A tyrosine at the end of a glycine-rich stretch of helix marks this site on an Hpt domain-containing protein from a Planctomycetales bacterium. Beside it lies a patch of leucine, methionine and phenylalanine, bordered by acidic side chains and a pair of arginines. A script made substitutions in a 65-residue helical minibinder aimed at this surface, and each variant was compared with the running best. All structures and binding changes here were predicted by a computational model rather than observed.

Target sequence: MFHIPLNDLEGADNMISATIGDSFLYSDLGDDPDYSELIEMFVGDLPRRVEQLLAAKAAEDADQVRVLSHRLRGAAGGYGFPQLTHAAARVEEPLRSDQPLDSITGELDTLIALCQRVRIRSTDKA

Starting binder: SLPEAIRKFHKRIESSRNEDFIEDLAIRLLKRYKSPEVREAVLEIFKKYKGKNYELYEEVKKFKQ

The two are predicted to dock like this:
Amino acid sequence: MFHIPLNDLEGADNMISATIGDSFLYSDLGDDPDYSELIEMFVGDLPRRVEQLLAAKAAEDADQVRVLSHRLRGAAGGYGFPQLTHAAARVEEPLRSDQPLDSITGELDTLIALCQRVRIRSTDKA
Amino acid sequence: SLPEAIRKFHKRIESSRNEDFIEDLAIRLLKRYKSPEVREAVLEIFKKYKGKNYELYEEVKKFKQ
Repeated sequence: MFHIPLNDLEGADNMISATIGDSFLYSDLGDDPDYSELIEMFVGDLPRRVEQLLAAKAAEDADQVRVLSHRLRGAAGGYGFPQLTHAAARVEEPLRSDQPLDSITGELDTLIALCQRVRIRSTDKA
Repeated sequence: SLPEAIRKFHKRIESSRNEDFIEDLAIRLLKRYKSPEVREAVLEIFKKYKGKNYELYEEVKKFKQ
């Protein structure tokens, strides 16, 4: 299994490097084939959630960013992605306290970047 | 396989008790597996941890959309 794909794609040297050290995030449940189908469904849905976050960010819709982050925070930990849970909380909580969206742009960009670096573990699926 | 995956997720639900995870899991199981057995298993899990029944939500589903 390739737990650490190594920097094969994105030379992480920005916020991405600062967030995980390696380029990709894998579920901490991903070694168990009994979990893998459901984890794959969650992971396969992340691009759609990223599109929603990007659209809400572009519309400056803080409430939608908060709602999307809340849902992602709640689900990600159950599928074994605590880093997403943590990053989503760093977006959701300030917005619940009515802080403006532009005060947490860094946190939102970090959450989006983490979502985009999630991968499934596979011996024959990349 | 499916029975084992459900059993293992049931254990994880019991340890975490996170309502958003439970709901997300139920929706994905219902989307992926259409059998009456899976629907019954999802209904049991959802009822036990969400506390209401519903509709399972509308079938839970809907989700959430």

The binder's first helix lay along the target's D34 and Y35, while its second ran from the target's G74 and Y79 toward M41 and D45. Substitutions always refer to the binder.

For the F21Y+D24S variant, predicted affinity declined. On the binder's second helix, F21 had rested against the target's G78 and Y79, while D24 formed a salt bridge with R49 and a hydrogen bond with Y79. Serine is too short and neutral to do the aspartate's job, and tyrosine adds a hydroxyl that needs room. The variant could not be placed confidently, so either could have been responsible.

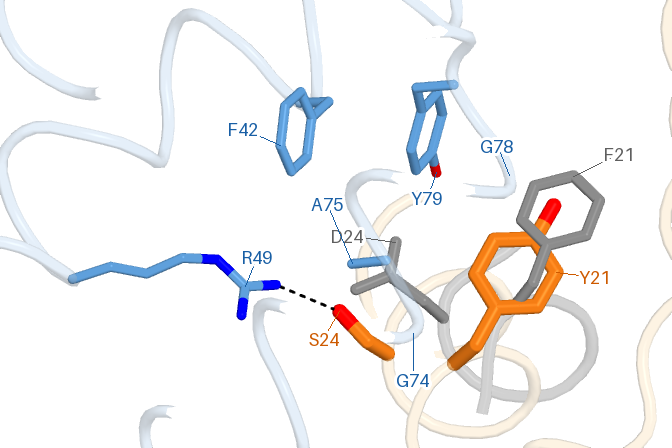
F21Y+D24S near the target's R49, G78 and Y79, with old side chains in gray, new ones in orange and target residues in blue. These views use one predicted model apiece and draw its polar contacts as dashes; the text counts only contacts that most of the models share.

The F9L+L29A variant was expected to bind less tightly than the running best. F9, on the first helix, had touched the target's Y35, L38 and Y79, and the binder's L29, on the second, also met L38. Shrinking both plausibly left this hydrophobic patch underfilled, though no reliable pose emerged to show it.

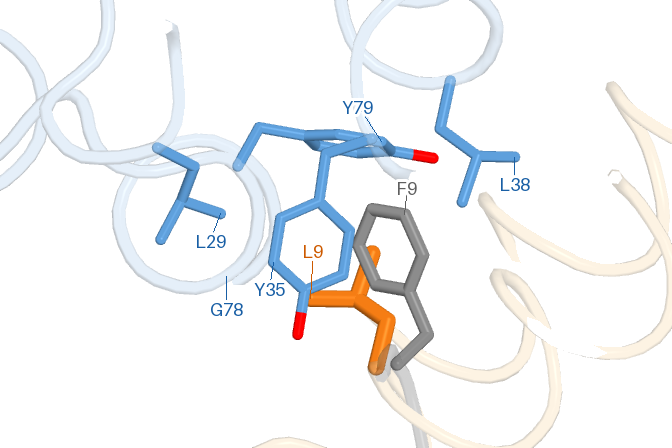
F9L beside the target's Y35, L38 and Y79.

Next came A5I+R28Q versus the running best: the variant bound tighter in the model. On the first helix, A5 had touched the target's D34, whereas the larger I5 reached E37 and L38. On the second, R28 had paired with the target's D45 but sat near the like-charged R49. Q28 hydrogen-bonded to D45 without that repulsion.

The pose also shifted. The binder's R7 and K11 gained salt bridges to the target's D34, and its K8 switched from D34 to E37. Extra packing and better-matched charges may both have helped, and the pair was carried forward.

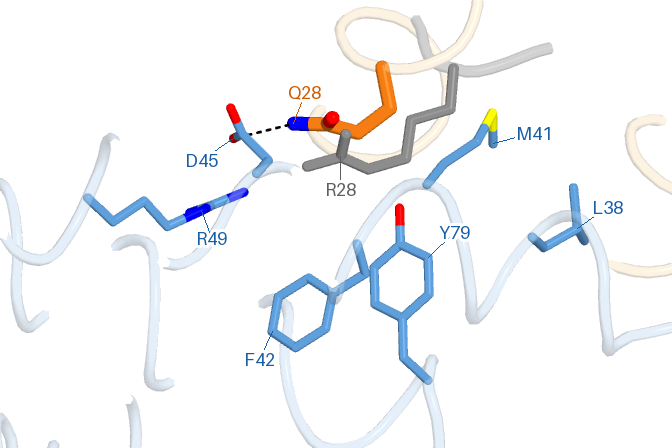
R28Q among the target's M41, F42, D45 and R49.

When K8R+K11E was applied, modelled binding weakened. R8 bridged to the target's D34 but gave up the lysine's salt bridge to E37 and hydrogen bond to the P33 backbone. E11 made no lasting contact where K11 had paired with D34. A negative charge on the first helix probably suited this acidic edge poorly.

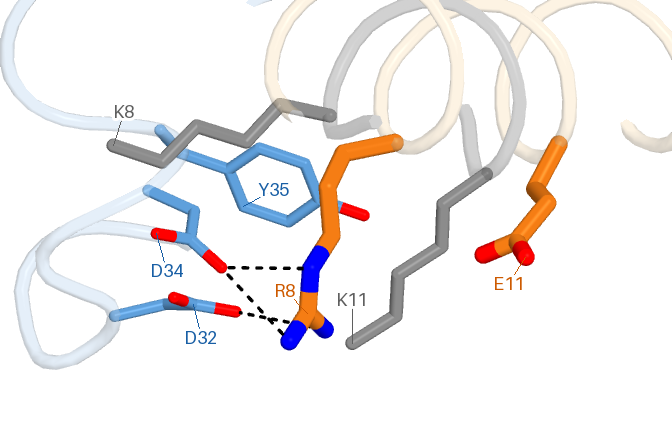
K8R+K11E near the target's D32, D34 and Y35, with the old binder laid onto the new pose.

Predicted binding after R12K+F21Y was worse than that of the running best. R12, on the first helix, had lain against the target's Y35 and L38 and hydrogen-bonded to the G78 backbone. Lysine keeps the charge but lacks arginine's flat, hydrogen-bonding tip. With F21 also changed and the pose uncertain, the effects could not be separated.

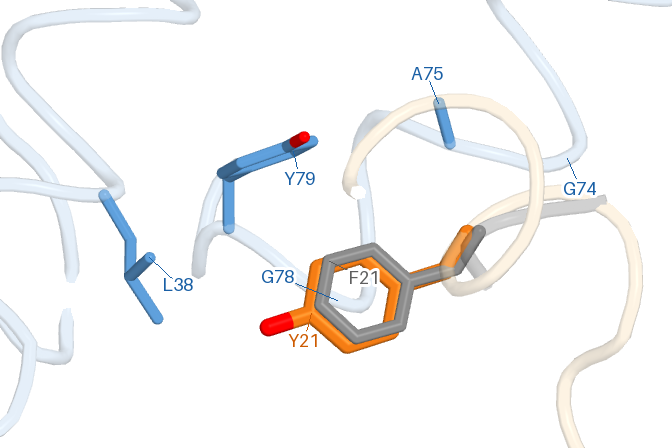
F21Y next to the target's A75, G78 and Y79.

In silico, P36E+E55F raised affinity for the target. Position 36, on the third helix, had no steady target contact before or after. On the fourth helix, E55 had formed a salt bridge with the target's R71, while F55 made no persistent contact. The contacts did not explain the gain, although replacing proline might have helped the binder's own helix. Both substitutions were kept.

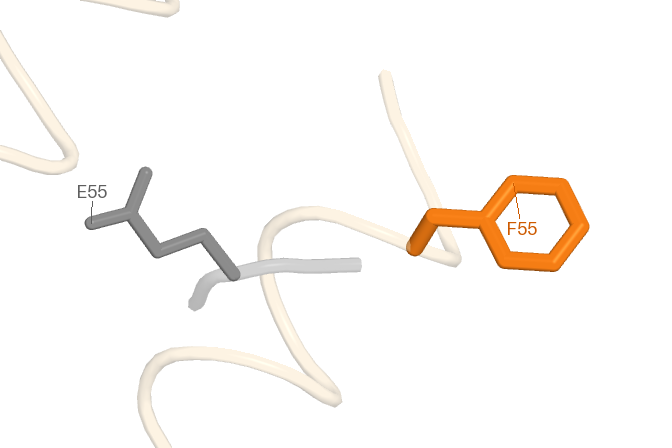
E55F with the old binder laid onto the new pose and no target residue near enough to draw.

For the I5V+Q28E variant, computed affinity fell sharply, and no trustworthy pose remained. Valine shortened the side chain that had met the target's E37 and L38. Glutamate replaced an amide that donated a hydrogen bond to the target's D45 with a carboxylate likely to repel it.

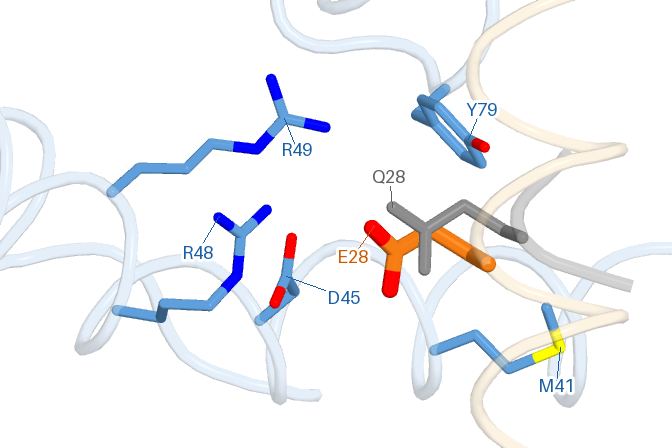
Q28E near the target's M41, D45, R48 and R49.

The D20N+L29F variant was predicted to bind far less tightly than the running best. N20, early in the second helix, still touched the target's G74 as D20 had. F29 met the target's L38 instead of M41, while the binder's I5 lost its contact with E37 and its K8 came away from L38. The bulky ring may have disturbed neighboring packing, but the lost charge at position 20 could also have mattered.

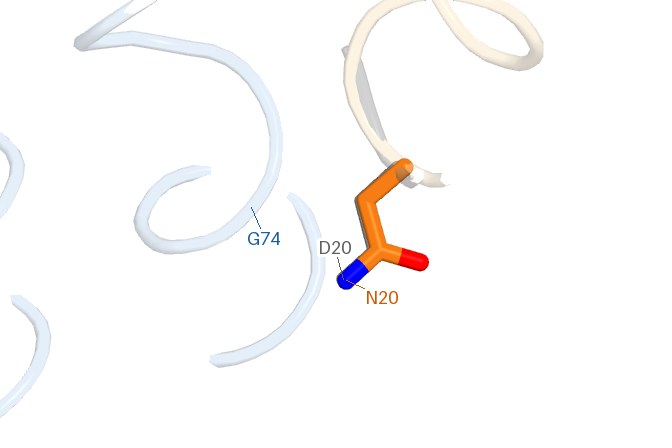
D20N beside the target's G74.

Then F21N+Q28R versus the running best: the variant bound much more weakly in the model, with no dependable pose. Asparagine removed the ring covering the target's G78 and Y79, at a position that had also made a backbone hydrogen bond to G74. Arginine restored a positive charge near the target's R49. The starting design had docked with R28, which made the lost ring the stronger suspect.

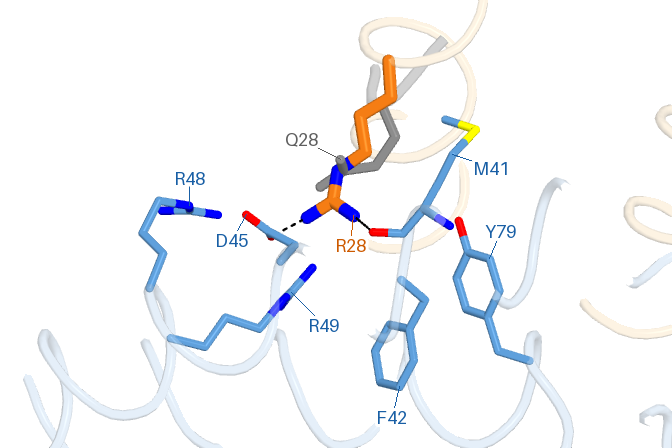
Q28R near the target's D45, R48 and R49.

When D20S+F21M was applied, predicted binding weakened greatly. These neighbors had covered the target's G74, G78 and Y79. Glycines leave backbone exposed, and a flat ring may cover it better than flexible methionine can. That remained an inference, since D20 changed too and the model could not settle the complex.

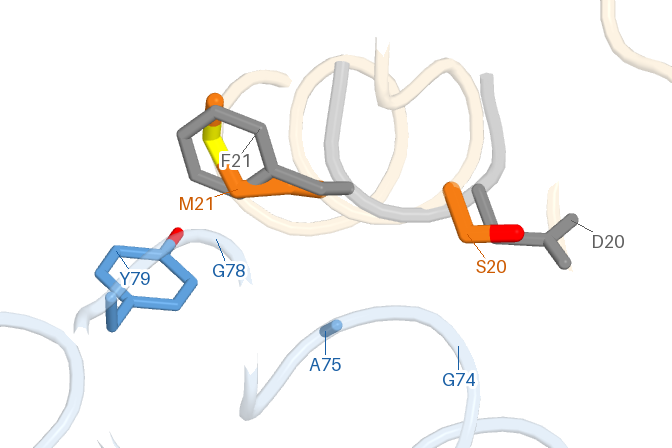
D20S+F21M by the target's G74, A75, G78 and Y79.

Computed binding after K8N+K31E was far worse than that of the running best. K8 had touched the target's D34 and L38 and bridged to E37, a job needing more reach and charge than asparagine offers. K31, on the second helix, had sat near the target's R48, so reversing its charge looked reasonable, although the acidic D45 was also nearby. No convincing pose was found.

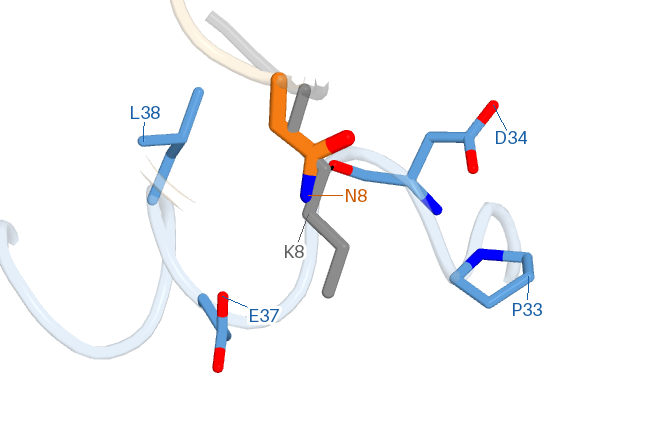
K8N beside the target's P33, D34, E37 and L38.

In silico, L25I+Q28Y lowered affinity steeply and left the docking unresolved. L25, in the middle of the second helix, had nestled against the target's L38 and Y79, with its backbone hydrogen-bonded to Y79. Isoleucine branches closer to the backbone and may have fitted differently, while tyrosine replaced the slim amide facing the target's D45 with a large ring.

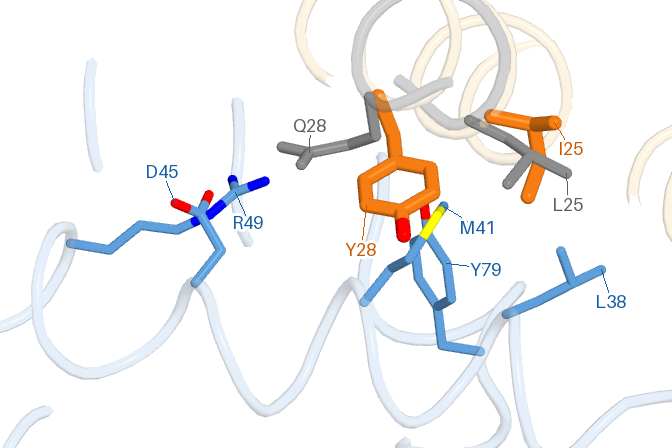
L25I+Q28Y near the target's L38, M41, D45 and Y79, with the variant laid onto the earlier design's pose.

For the F9W+K11R variant, modelled affinity declined. By now F9 only grazed the target's L38, whereas W9 reached the target's L29, Y35, L38, I39 and Y79. But the pose moved. R11 did not keep the lysine's salt bridge to D34, the binder's I5 left E37, and its K8 traded E37 for D32 and D34. More contact at one position apparently did not repay the rearrangement.

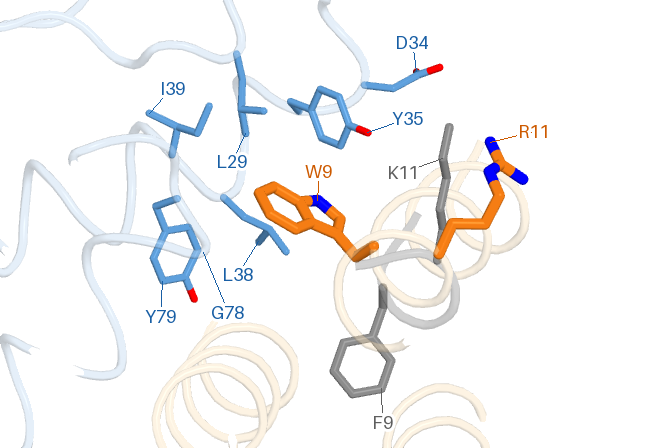
F9W+K11R near the target's D34, Y35, L38 and Y79, with the old binder laid onto the new pose.

The N18F+L29D variant was expected to bind far less tightly than the running best. N18, in the loop before the second helix, had hydrogen-bonded to the target's G74 backbone, which a phenylalanine side chain cannot do. Aspartate put a charge where leucine had met the target's hydrophobic M41. Either could explain why the model found no clear binding mode.

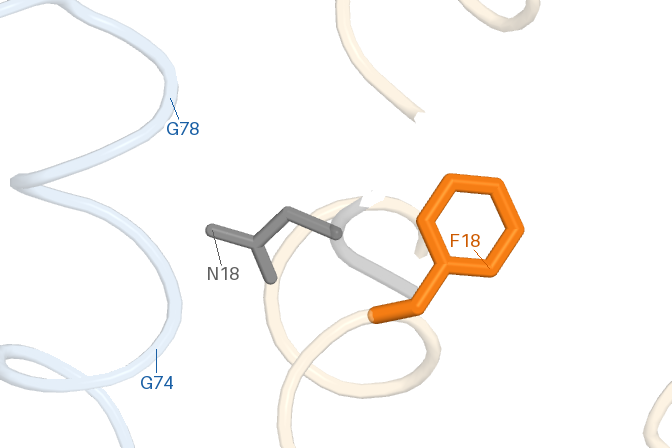
N18F next to the target's G74 and G78.

Next was D24R+L29M versus the running best: the variant bound far more weakly in the prediction and had no secure pose. Arginine would turn D24's attraction to the target's R49 into repulsion and jeopardize its hydrogen bond to Y79. That seemed more disruptive than methionine replacing leucine against the target's M41, though neither was tested alone.

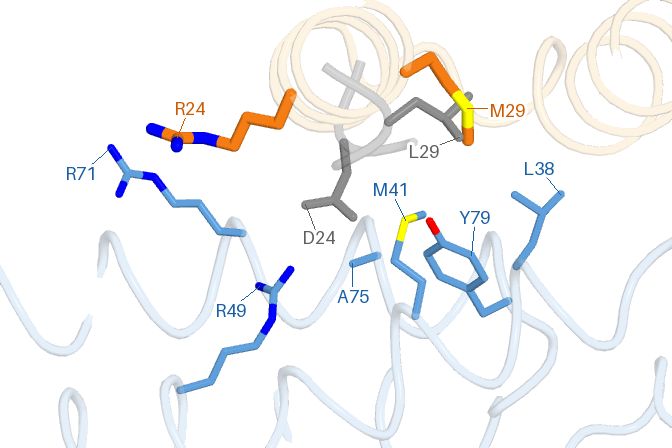
D24R+L29M near the target's M41, R49, A75 and Y79.

When L29V+F55E was applied, predicted binding strengthened. V29 kept leucine's contact with the target's M41, and the restored E55, like F55, made no steady contact. The binder's K31 gained a salt bridge to the target's D45, while its K8 slipped off L38. A compact hydrophobic side chain may have let the second helix settle better, but the credit belonged to the pair, which became the running best.

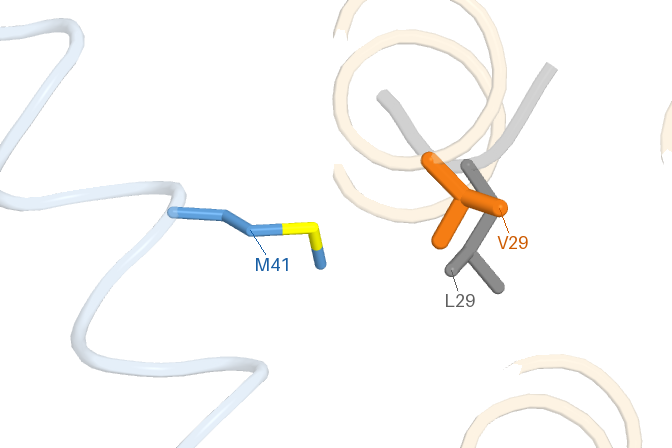
L29V beside the target's M41.

Modelled binding after R7L+F21H was much worse than that of the running best. Leucine on the first helix could not replace R7's salt bridge to the target's D34, and histidine offered G78 and Y79 a smaller, more polar ring. The placement was too uncertain to show which mattered more.

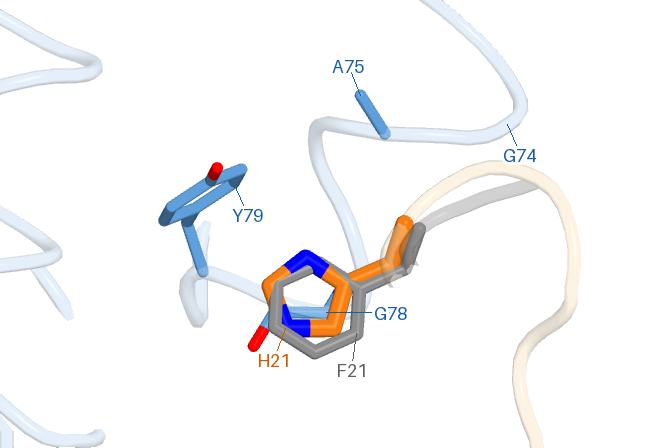
F21H by the target's G74, A75, G78 and Y79.

In silico, F21Y+Q28Y lowered affinity substantially, again without a credible pose. F21 had still covered the target's G78 and Y79, and Q28 had touched M41 and hydrogen-bonded to D45. Both tyrosines added bulk to the second helix where the fit was probably already close, and each had appeared in a weaker prediction before.

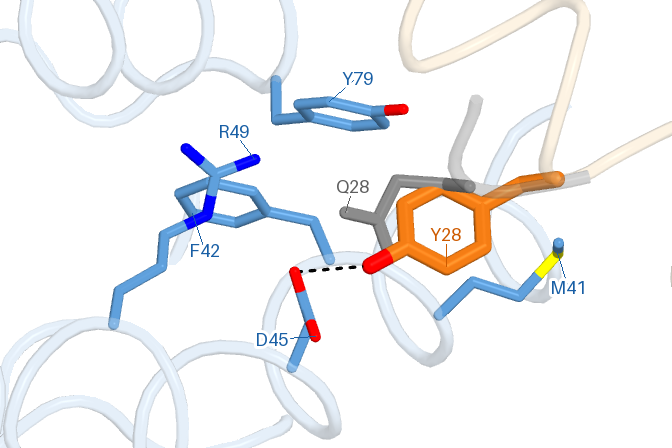
Q28Y among the target's M41, F42, D45 and R49.

For the F46L+Y49F variant, predicted affinity improved. Neither position 46, on the third helix, nor position 49, in the following loop, held a steady target contact before or after, and the binder's Q28 lost its touch on the target's M41. The contacts offered no explanation, though the binder's internal packing may have changed. Both substitutions were retained.

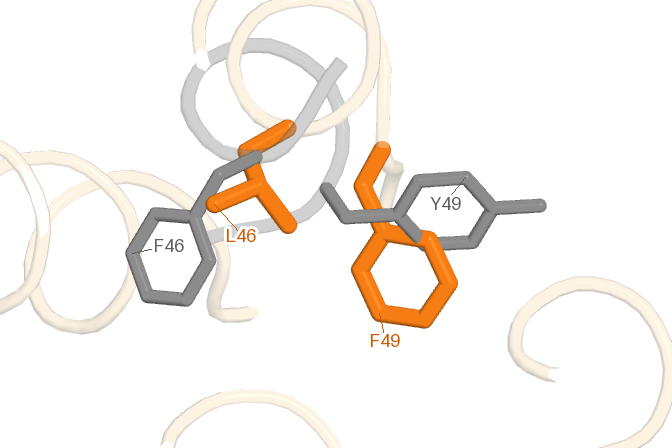
F46L+Y49F, with no target residue close enough to draw.

That variant was the overall best, with a confidently modelled interface and far better predicted binding than the start. It carried A5I+R28Q+L29V+P36E+F46L+Y49F, with position 55 back at its original glutamate.

Final binder: SLPEIIRKFHKRIESSRNEDFIEDLAIQVLKRYKSEEVREAVLEILKKFKGKNYELYEEVKKFKQ

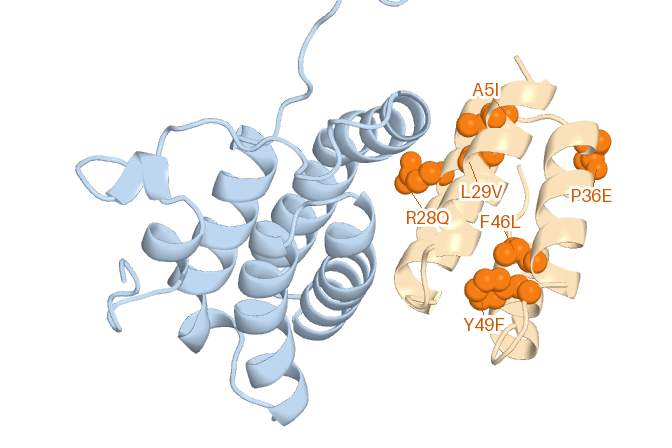
The whole final complex, with the target in pale blue, the binder in pale orange and side chains that differ from the start as orange spheres.

Because substitutions came in pairs, the preferences at single positions remain inferences. At the center, the predictions favor phenylalanine at binder position 21 over the target's G78 and Y79, aspartate at 24 to engage R49 and Y79, and leucine at 25 against L38 and Y79. Farther along, they favor a neutral amide at 28 for the target's D45 and a compact hydrophobic valine at 29 for M41. The binder's R12 and N18 supply hydrogen bonds to the target's glycine backbone.

On the first helix, the predictions favor isoleucine at 5 and positive charges at 7, 8 and 11, facing the target's D32, D34 and E37. They argue against acids facing that edge or D45, a positive charge facing R49, replacing F21, and larger rings at 9, 28 or 29. Positions away from the interface are also worth varying, since some predicted gains arose there with no new contact to account for them.